# Designing a minibinder for an XRE family regulator

The target is an XRE family transcriptional regulator from Pseudoscardovia radai, and the sequence used here may be a single domain of it.

Target sequence: MEVKTYREAMNLLLPDLDRYGLVQAKESVESVYRNDCTSLALNILVQDLADVSAAVPSSPDAVRLVLDRLLAEGEDEMDWGAQLACRELLRRAGVPEDEIPGSDE

Starting binder, 87 residues: PTVVEIIIEEIEEIMKETPDLRDEYLKKFKKDMKNFEKEVEKLDLDEEEKRRIVDLQAIKLFDLALKDYRIRRKRREEKEEEEEENQ

Predicted structure:
Amino acid sequence: MEVKTYREAMNLLLPDLDRYGLVQAKESVESVYRNDCTSLALNILVQDLADVSAAVPSSPDAVRLVLDRLLAEGEDEMDWGAQLACRELLRRAGVPEDEIPGSDE
Amino acid sequence: PTVVEIIIEEIEEIMKETPDLRDEYLKKFKKDMKNFEKEVEKLDLDEEEKRRIVDLQAIKLFDLALKDYRIRRKRREEKEEEEEENQ
Repeated sequence: MEVKTYREAMNLLLPDLDRYGLVQAKESVESVYRNDCTSLALNILVQDLADVSAAVPSSPDAVRLVLDRLLAEGEDEMDWGAQLACRELLRRAGVPEDEIPGSDE
Repeated sequence: PTVVEIIIEEIEEIMKETPDLRDEYLKKFKKDMKNFEKEVEKLDLDEEEKRRIVDLQAIKLFDLALKDYRIRRKRREEKEEEEEENQ
């Protein structure tokens, strides 16, 4: 199933925080999300998930959507950390490096 | 020196042989941390807690940046080897 919106990505990735015991991170993400700051919530989510070295996202497609949107929106926010986190999560999910967005030089 | 300042010095030393990558990673690290610090300042927390949050984020970002750098440098080396073999 194709992931098309930030809200769909959030719903698919939120349970991963529970799976890896990131209860406080999940509470923070939900608070930010409830305040209509979905982009910031996803930024926090992917970085906290990537900080757990064993964490593999249940939905690589959701991570891909987040990364694609971060790359399209440019460099005006704290986007780089989230981009790096998404790339790491995709690597852990087995996506080849040449298929991960933003890997070109 | 702050953790951010220490990390900046580490990036300069680690990436000194690839100045174009060093400059790119420094620019991005500084910008991302500046924006993160700005968001942390909005929080209703004391200054010790804000500093701890910033320091932890800087360490996380540095680790991710090093992983990305090593992969990117390895891919650059592999591409150069392929081009030499095709001559």

The site combines a nonpolar patch, formed by the target's Trp80, Leu84 and Ala85, with charged surroundings. These include the basic Arg87, Arg91 and Arg92 and the acidic Glu88, Glu97, Asp104 and Glu105. The binder meets this surface with its second and third helices.

All structures here are computed, and every verdict on binding is a prediction drawn from a modeled interface, not a measurement. Each mutant is made from, and compared with, the best design so far, called the reference.

## The rim of the interface

Q: What happens when the binder's second helix takes the change Asn35 to Val?

A: The calculation has no clear preference, and the starting design remains the reference. Asn35 lies against the target's Glu77 and Met78, whereas valine finds no lasting partner. Losing that contact costs nothing evident, which suggests that it contributes little.

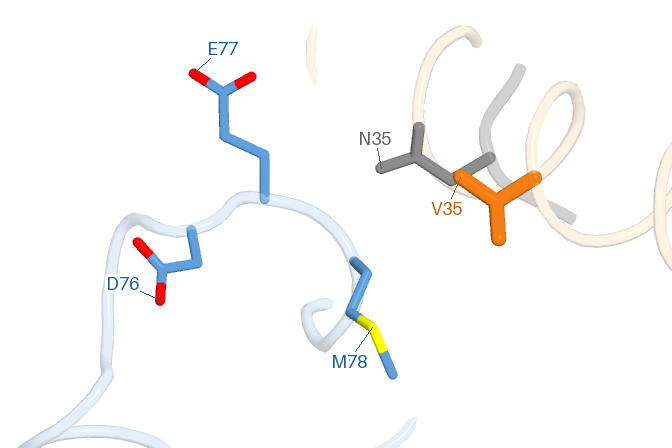
Asn35 to Val near the target's Asp76, Glu77 and Met78, with the old side chain in gray, the new one in orange and target residues in blue. Throughout, dashed lines are the polar contacts of just the one model drawn; a bond that most other predictions lack is treated as absent in the text.

Q: How does Arg76 to Lys, in the binder's third helix, compare?

A: It is about level by the score and is not kept. Neither side chain has a steady hold on the target. The change preserves the positive charge at a position outside the contact surface, so the interface probably has little to respond to.

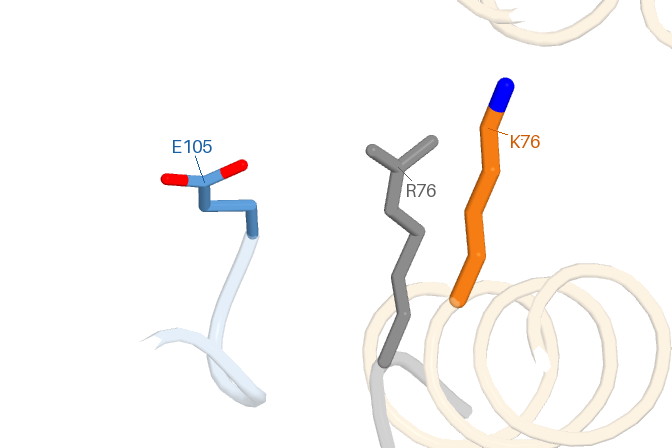
Arg76 to Lys, shown with the target's Glu105.

Q: What about Lys28 to His, in the binder's second helix?

A: This is expected to make little difference, so Lys28 stays. Both residues rest against the target's Trp80. The long hydrocarbon stem of lysine and the flat ring of histidine can each cover part of an indole ring, and here they appear to do so about equally well.

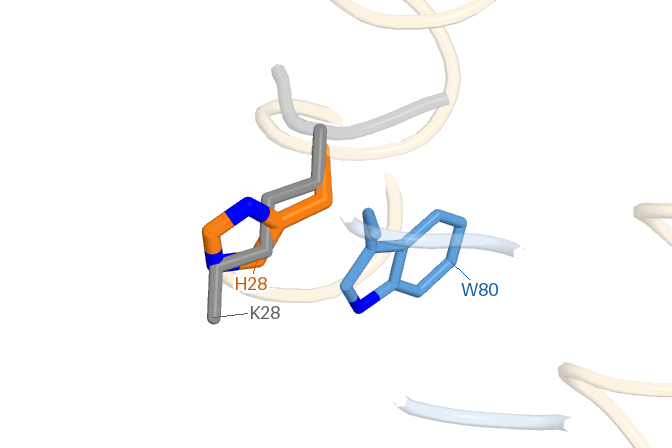
Lys28 to His beside the target's Trp80.

Q: What does the charge reversal Arg72 to Glu do in the binder's third helix?

A: The calculation rates it about the same as the reference, which stands. Arg72 forms a salt bridge with the target's Glu105, and glutamate has no stable contact. Elsewhere, the binder's Gln57 gains a hydrogen bond to the target's Asn43. The lost bridge involves the very end of the target chain, where mobility and exposure to water may make it worth little.

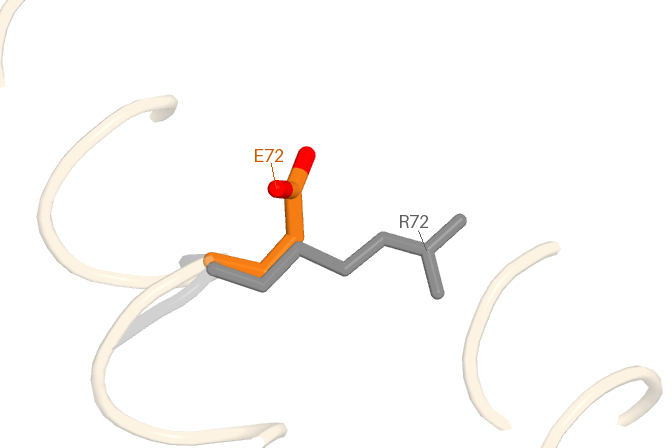
Arg72 to Glu, with the old binder laid onto the new pose and no target residue near enough to draw.

Q: How does the binder fare with Lys67 to Thr, also in the third helix?

A: The result is a near tie by the score, and lysine is retained. Lys67 sits close to the target's Arg92, bringing like charges together. The short, neutral threonine removes that pairing but only grazes the target's Glu88. Relieving an apparent repulsion brings no predicted gain here.

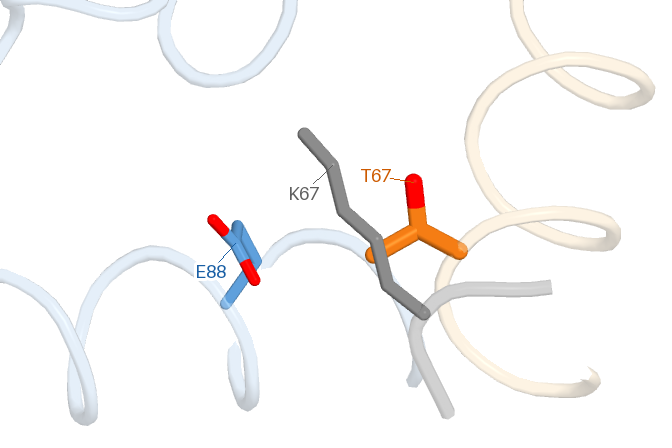
Lys67 to Thr next to the target's Glu88.

## Along the binder's third helix

Q: What follows from the change Leu61 to Val?

A: This mutant is favored by the calculation and becomes the reference. Both leucine and valine lie against the target's Trp80, so the contact stays nonpolar while the side chain gets shorter. The smaller residue may let the helix settle more comfortably against the ring, although the contacts alone do not establish this. The gain comes even though the binder's Asp68 now sits near the like-charged Glu97 of the target.

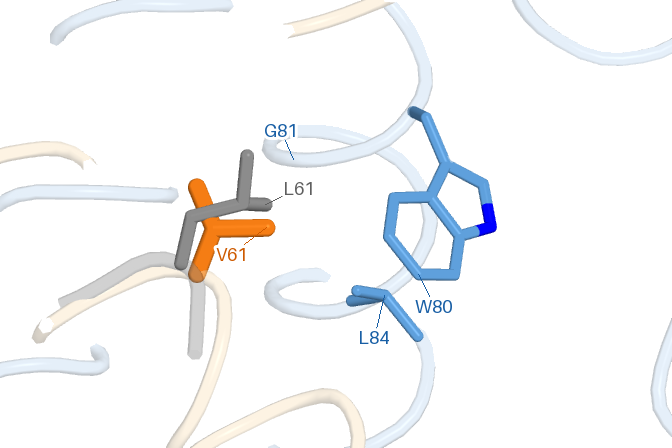
Leu61 to Val, shown with the target's Trp80, Gly81 and Leu84.

Q: With Val61 in place, what is the effect of Lys67 to Gln?

A: It is inferior by the score and is dropped. In this reference, Lys67 forms a salt bridge with the target's Glu88 while remaining near Arg92. Glutamine has no charge and merely brushes Glu88. New contacts from the binder's Phe36 and Leu43 to the target's Leu40 do not compensate. The lost bridge may matter, but threonine was tolerated in the starting design, so a positive charge is not a general requirement.

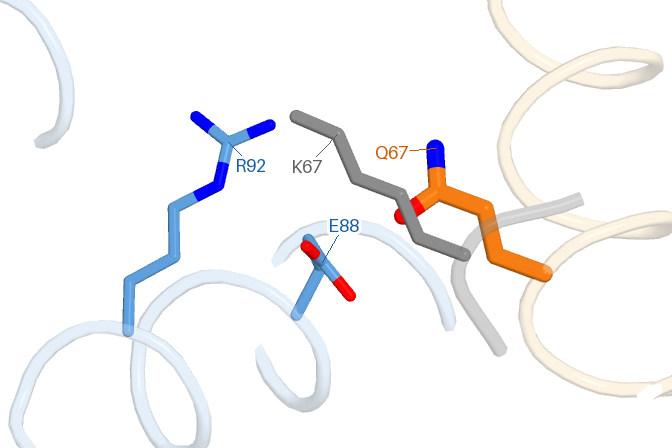
Lys67 to Gln, shown with the target's Glu88 and Arg92.

Q: What does the calculation make of Asp68 to His?

A: The change is disfavored, and aspartate stays. Asp68 touches the target's Leu84 and forms salt bridges with its Arg87 and Arg91. Histidine keeps the Leu84 contact and hydrogen bonds to the backbone of the target's Glu105, but the bridges disappear, as does the contact between the binder's Arg75 and the target's Glu97. A mostly neutral ring seems a poor replacement for a carboxylate facing arginines, even though it ends the charge conflict with Glu97.

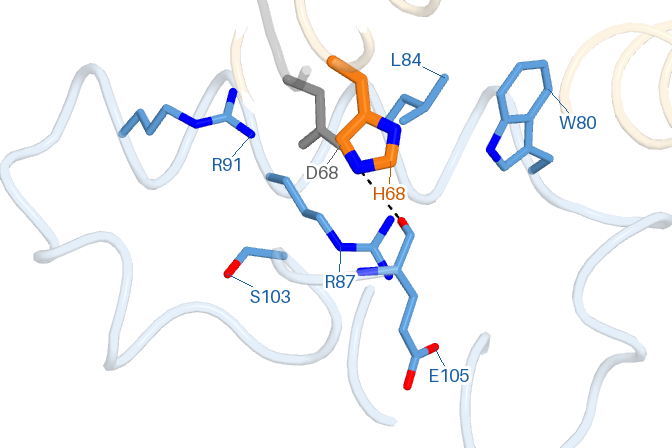
Asp68 to His among the target's Trp80, Leu84, Arg87, Arg91, Ser103 and Glu105.

Q: How does Leu64 to Tyr turn out?

A: It is expected to hurt badly, so the reference keeps leucine. Leu64 nestles against the target's Leu84, Ala85 and Glu88. Tyrosine retains these neighbors, reaches the target's Gln47 and Ala50, and hydrogen bonds to the Gln47 backbone. Meanwhile, the binder's Lys60 loses touch with the target's Asp51. The large polar ring probably strains a spot that leucine already fills well, showing that a side chain can touch more of the target and still fit worse.

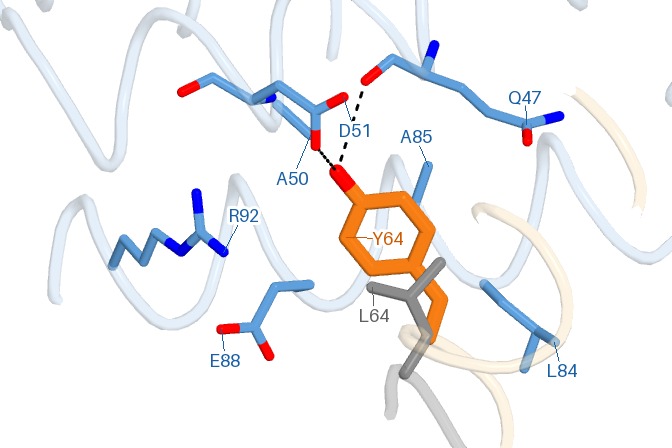
Leu64 to Tyr, surrounded by the target's Gln47, Ala50, Asp51, Leu84, Ala85, Glu88 and Arg92.

Q: And the neighboring change, Ala65 to Ile?

A: This mutant is inferior by the score and is set aside. Isoleucine touches the target's Trp80, as alanine does, but the binder's Phe29 and Val61 both lose that ring, and Asp68 loses its bridge to the target's Arg87. The binder's Phe36 picks up the target's Leu40 and Ile44 without making up the difference. The branched side chain seems to act as a wedge where alanine's methyl group allows a close approach.

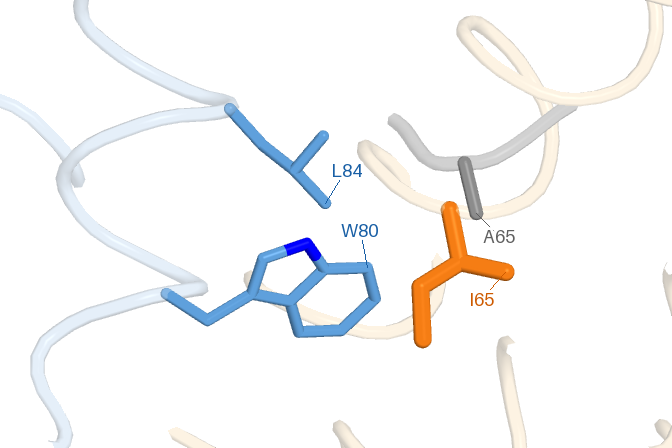
Ala65 to Ile beside the target's Trp80 and Leu84.

## The tryptophan patch and its charged surroundings

Q: What comes of Asp32 to Leu, in the binder's second helix?

A: The calculation is essentially indifferent, and Asp32 is retained. In this reference, aspartate simply leans on the target's Trp80, and leucine does the same. A nonpolar side chain might seem the natural partner for tryptophan, but it yields no predicted advantage here.

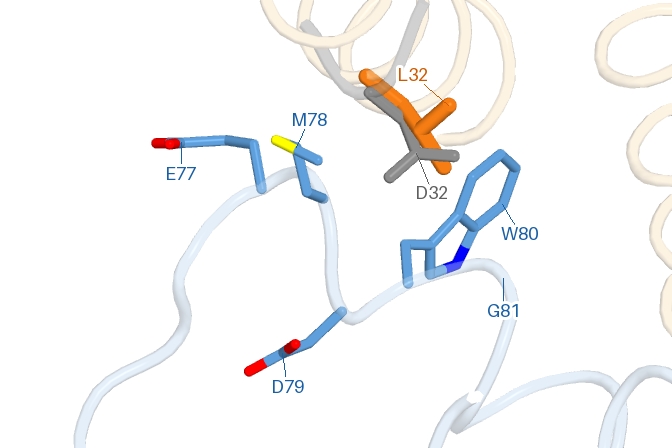
Asp32 to Leu alongside the target's Glu77, Met78, Asp79, Trp80 and Gly81.

Q: What is the outcome of Arg75 to Ala, in the binder's third helix?

A: It is expected to hurt and is not carried forward. Arg75 lies along the target's Glu97, hydrogen bonds to its Ser103 and forms a salt bridge with its Asp104. Alanine is too short to maintain any of these, and the binder's Lys60 also parts from the target's Asp51. A long, positive side chain appears well suited to this acidic stretch.

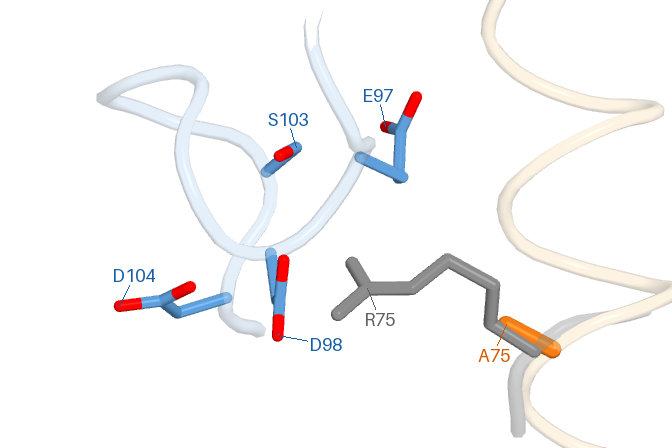
Arg75 to Ala, shown with the target's Glu97, Asp98, Ser103 and Asp104.

Q: How does the binder respond to Asp68 to Glu?

A: The mutant is superior by the score and takes over as the reference, with Val61 still in place. Glutamate preserves the contact with the target's Leu84 and the salt bridges to its Arg87 and Arg91, while the close approach to its acidic Glu97 disappears. The extra methylene group probably lets the carboxylate meet the arginines from a better position, away from the like charge.

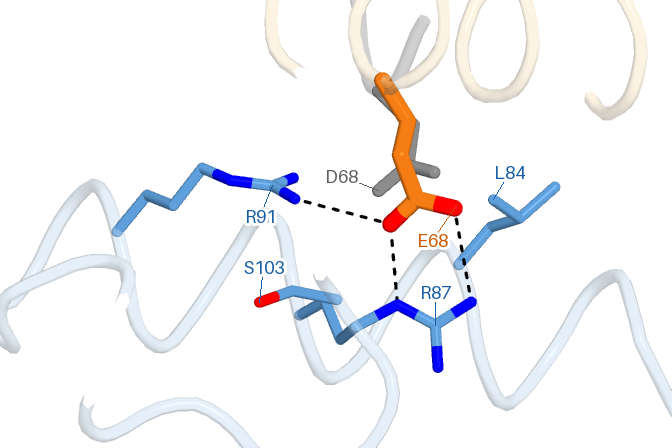
Asp68 to Glu, shown with the target's Leu84, Arg87, Arg91 and Ser103.

Q: In a binder carrying Val61 and Glu68, what does Lys67 to Ile do?

A: The calculation disfavors it, and lysine stays. Here Lys67 is near the target's Arg92 but has no bridge to Glu88. Isoleucine removes the like-charge pairing and settles against the target's Glu88. The binder's Lys60 gains a salt bridge to the target's Asp48, while its Lys28 loses the target's Met78. These contacts do not explain the decline, and no simple rule covers threonine, glutamine and isoleucine at this position.

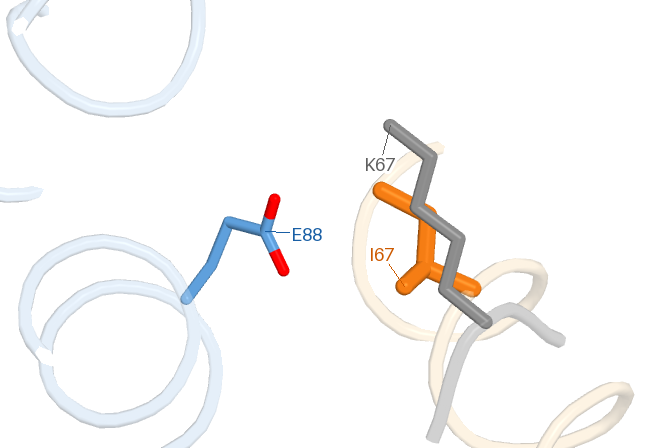
Lys67 to Ile beside the target's Glu88.

Q: What about Phe29 to Arg, in the binder's second helix?

A: It is inferior by the score, so phenylalanine is kept. Phe29 sits against the target's Trp80, which arginine only skims. The binder's Lys28 also loses the target's Met78, and new contacts from its Asn35 to Met78 and from its Phe36 and Glu39 to the target's Leu40 do not rescue the result. A flexible, charged side chain probably covers the indole less well than an aromatic ring does.

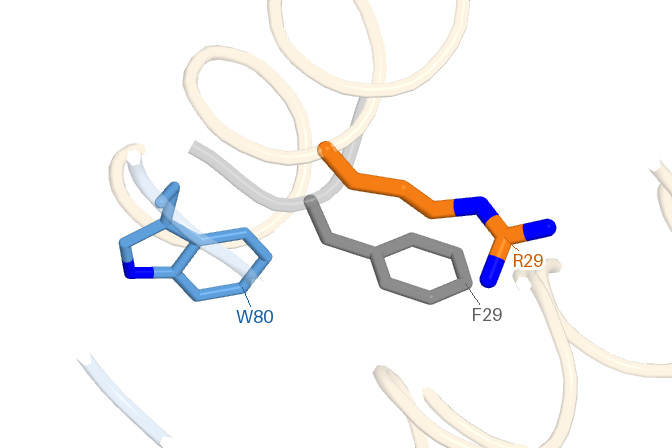
Phe29 to Arg next to the target's Trp80.

Q: Where does Glu68 to Trp leave the binder?

A: This change is strongly disfavored by the calculation, and Glu68 remains. Tryptophan touches the target's Leu84, Arg87, Arg91 and Ser103 and hydrogen bonds to the Leu84 backbone, but it cannot form glutamate's salt bridges. The binder's Ile71 also loses the target's Arg91 and Glu97. Together with the histidine result, this suggests that the position needs a negative charge, with tryptophan's bulk likely adding to the penalty.

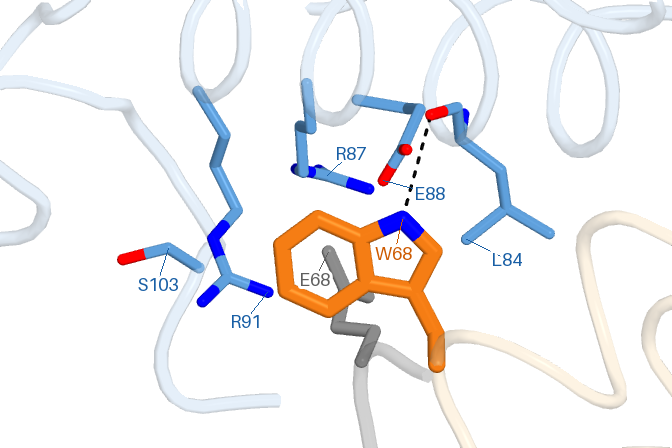
Glu68 to Trp among the target's Leu84, Arg87, Glu88, Arg91 and Ser103.

Q: How does Asp32 to Asn, in the binder's second helix, compare?

A: It is expected to hurt, and the reference is unchanged. Here Asp32 rests on the target's Trp80 and hydrogen bonds to the backbone of Trp80 and Gly81, despite lying near the target's acidic Asp79. Asparagine removes that repulsion and keeps the ring contact and the Gly81 bond, but loses the bond to Trp80. The binder's Lys28 again loses the target's Met78. A carboxylate may accept these backbone bonds better than an amide, yet leucine was tolerated in an earlier reference without them, so the explanation is incomplete.

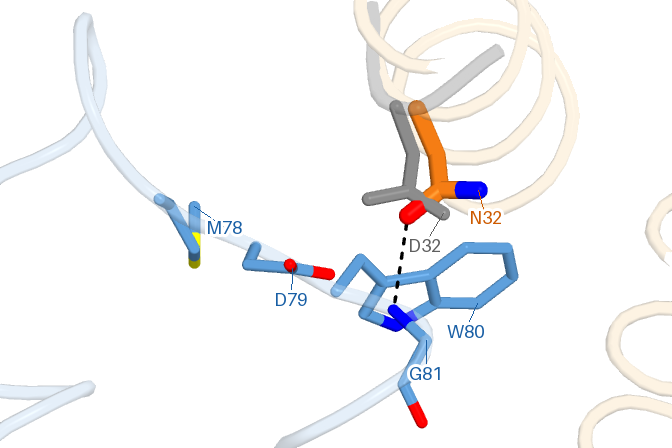
Asp32 to Asn beside the target's Met78, Asp79, Trp80 and Gly81.

## The assembled interface

The best design carries Leu61 to Val and Asp68 to Glu. It is far superior to the starting binder by the score, and its interface is predicted with confidence.

Final binder: PTVVEIIIEEIEEIMKETPDLRDEYLKKFKKDMKNFEKEVEKLDLDEEEKRRIVDLQAIKVFDLALKEYRIRRKRREEKEEEEEENQ

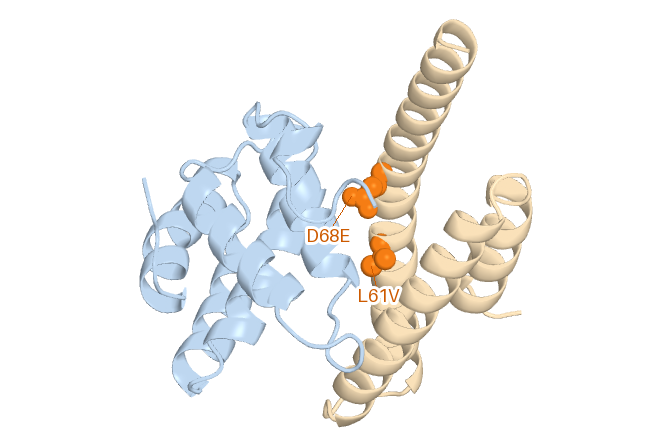
The whole final complex, with the target in pale blue, the binder in pale orange and the side chains that differ from the start as orange spheres.

The predictions favor a close, nonpolar fit around the target's Trp80, which is surrounded by the binder's Tyr25, Lys28, Phe29, Asp32, Val61 and Ala65. Among the residues tried, they prefer an aromatic ring at binder position 29, a compact valine at 61 and a small alanine at 65. Leucine at 64 suits the neighboring surface formed by the target's Leu84 and Ala85.

Beyond that patch, the predictions favor well-placed opposite charges: glutamate at binder position 68 for the target's Arg87 and Arg91, and arginine at 75 for the acidic stretch around its Glu97 and Asp104. Binder positions 28, 35, 72 and 76 tolerate the changes tried, without a predicted gain.

The calculation argues against added bulk at binder positions 64 and 65, a ring in place of the acid at 68, arginine at 29 and trimming Arg75 to alanine. It also gives no reason to remove every like-charge pairing, since none of the neutral replacements for the binder's Asp32 or Lys67 improves predicted binding.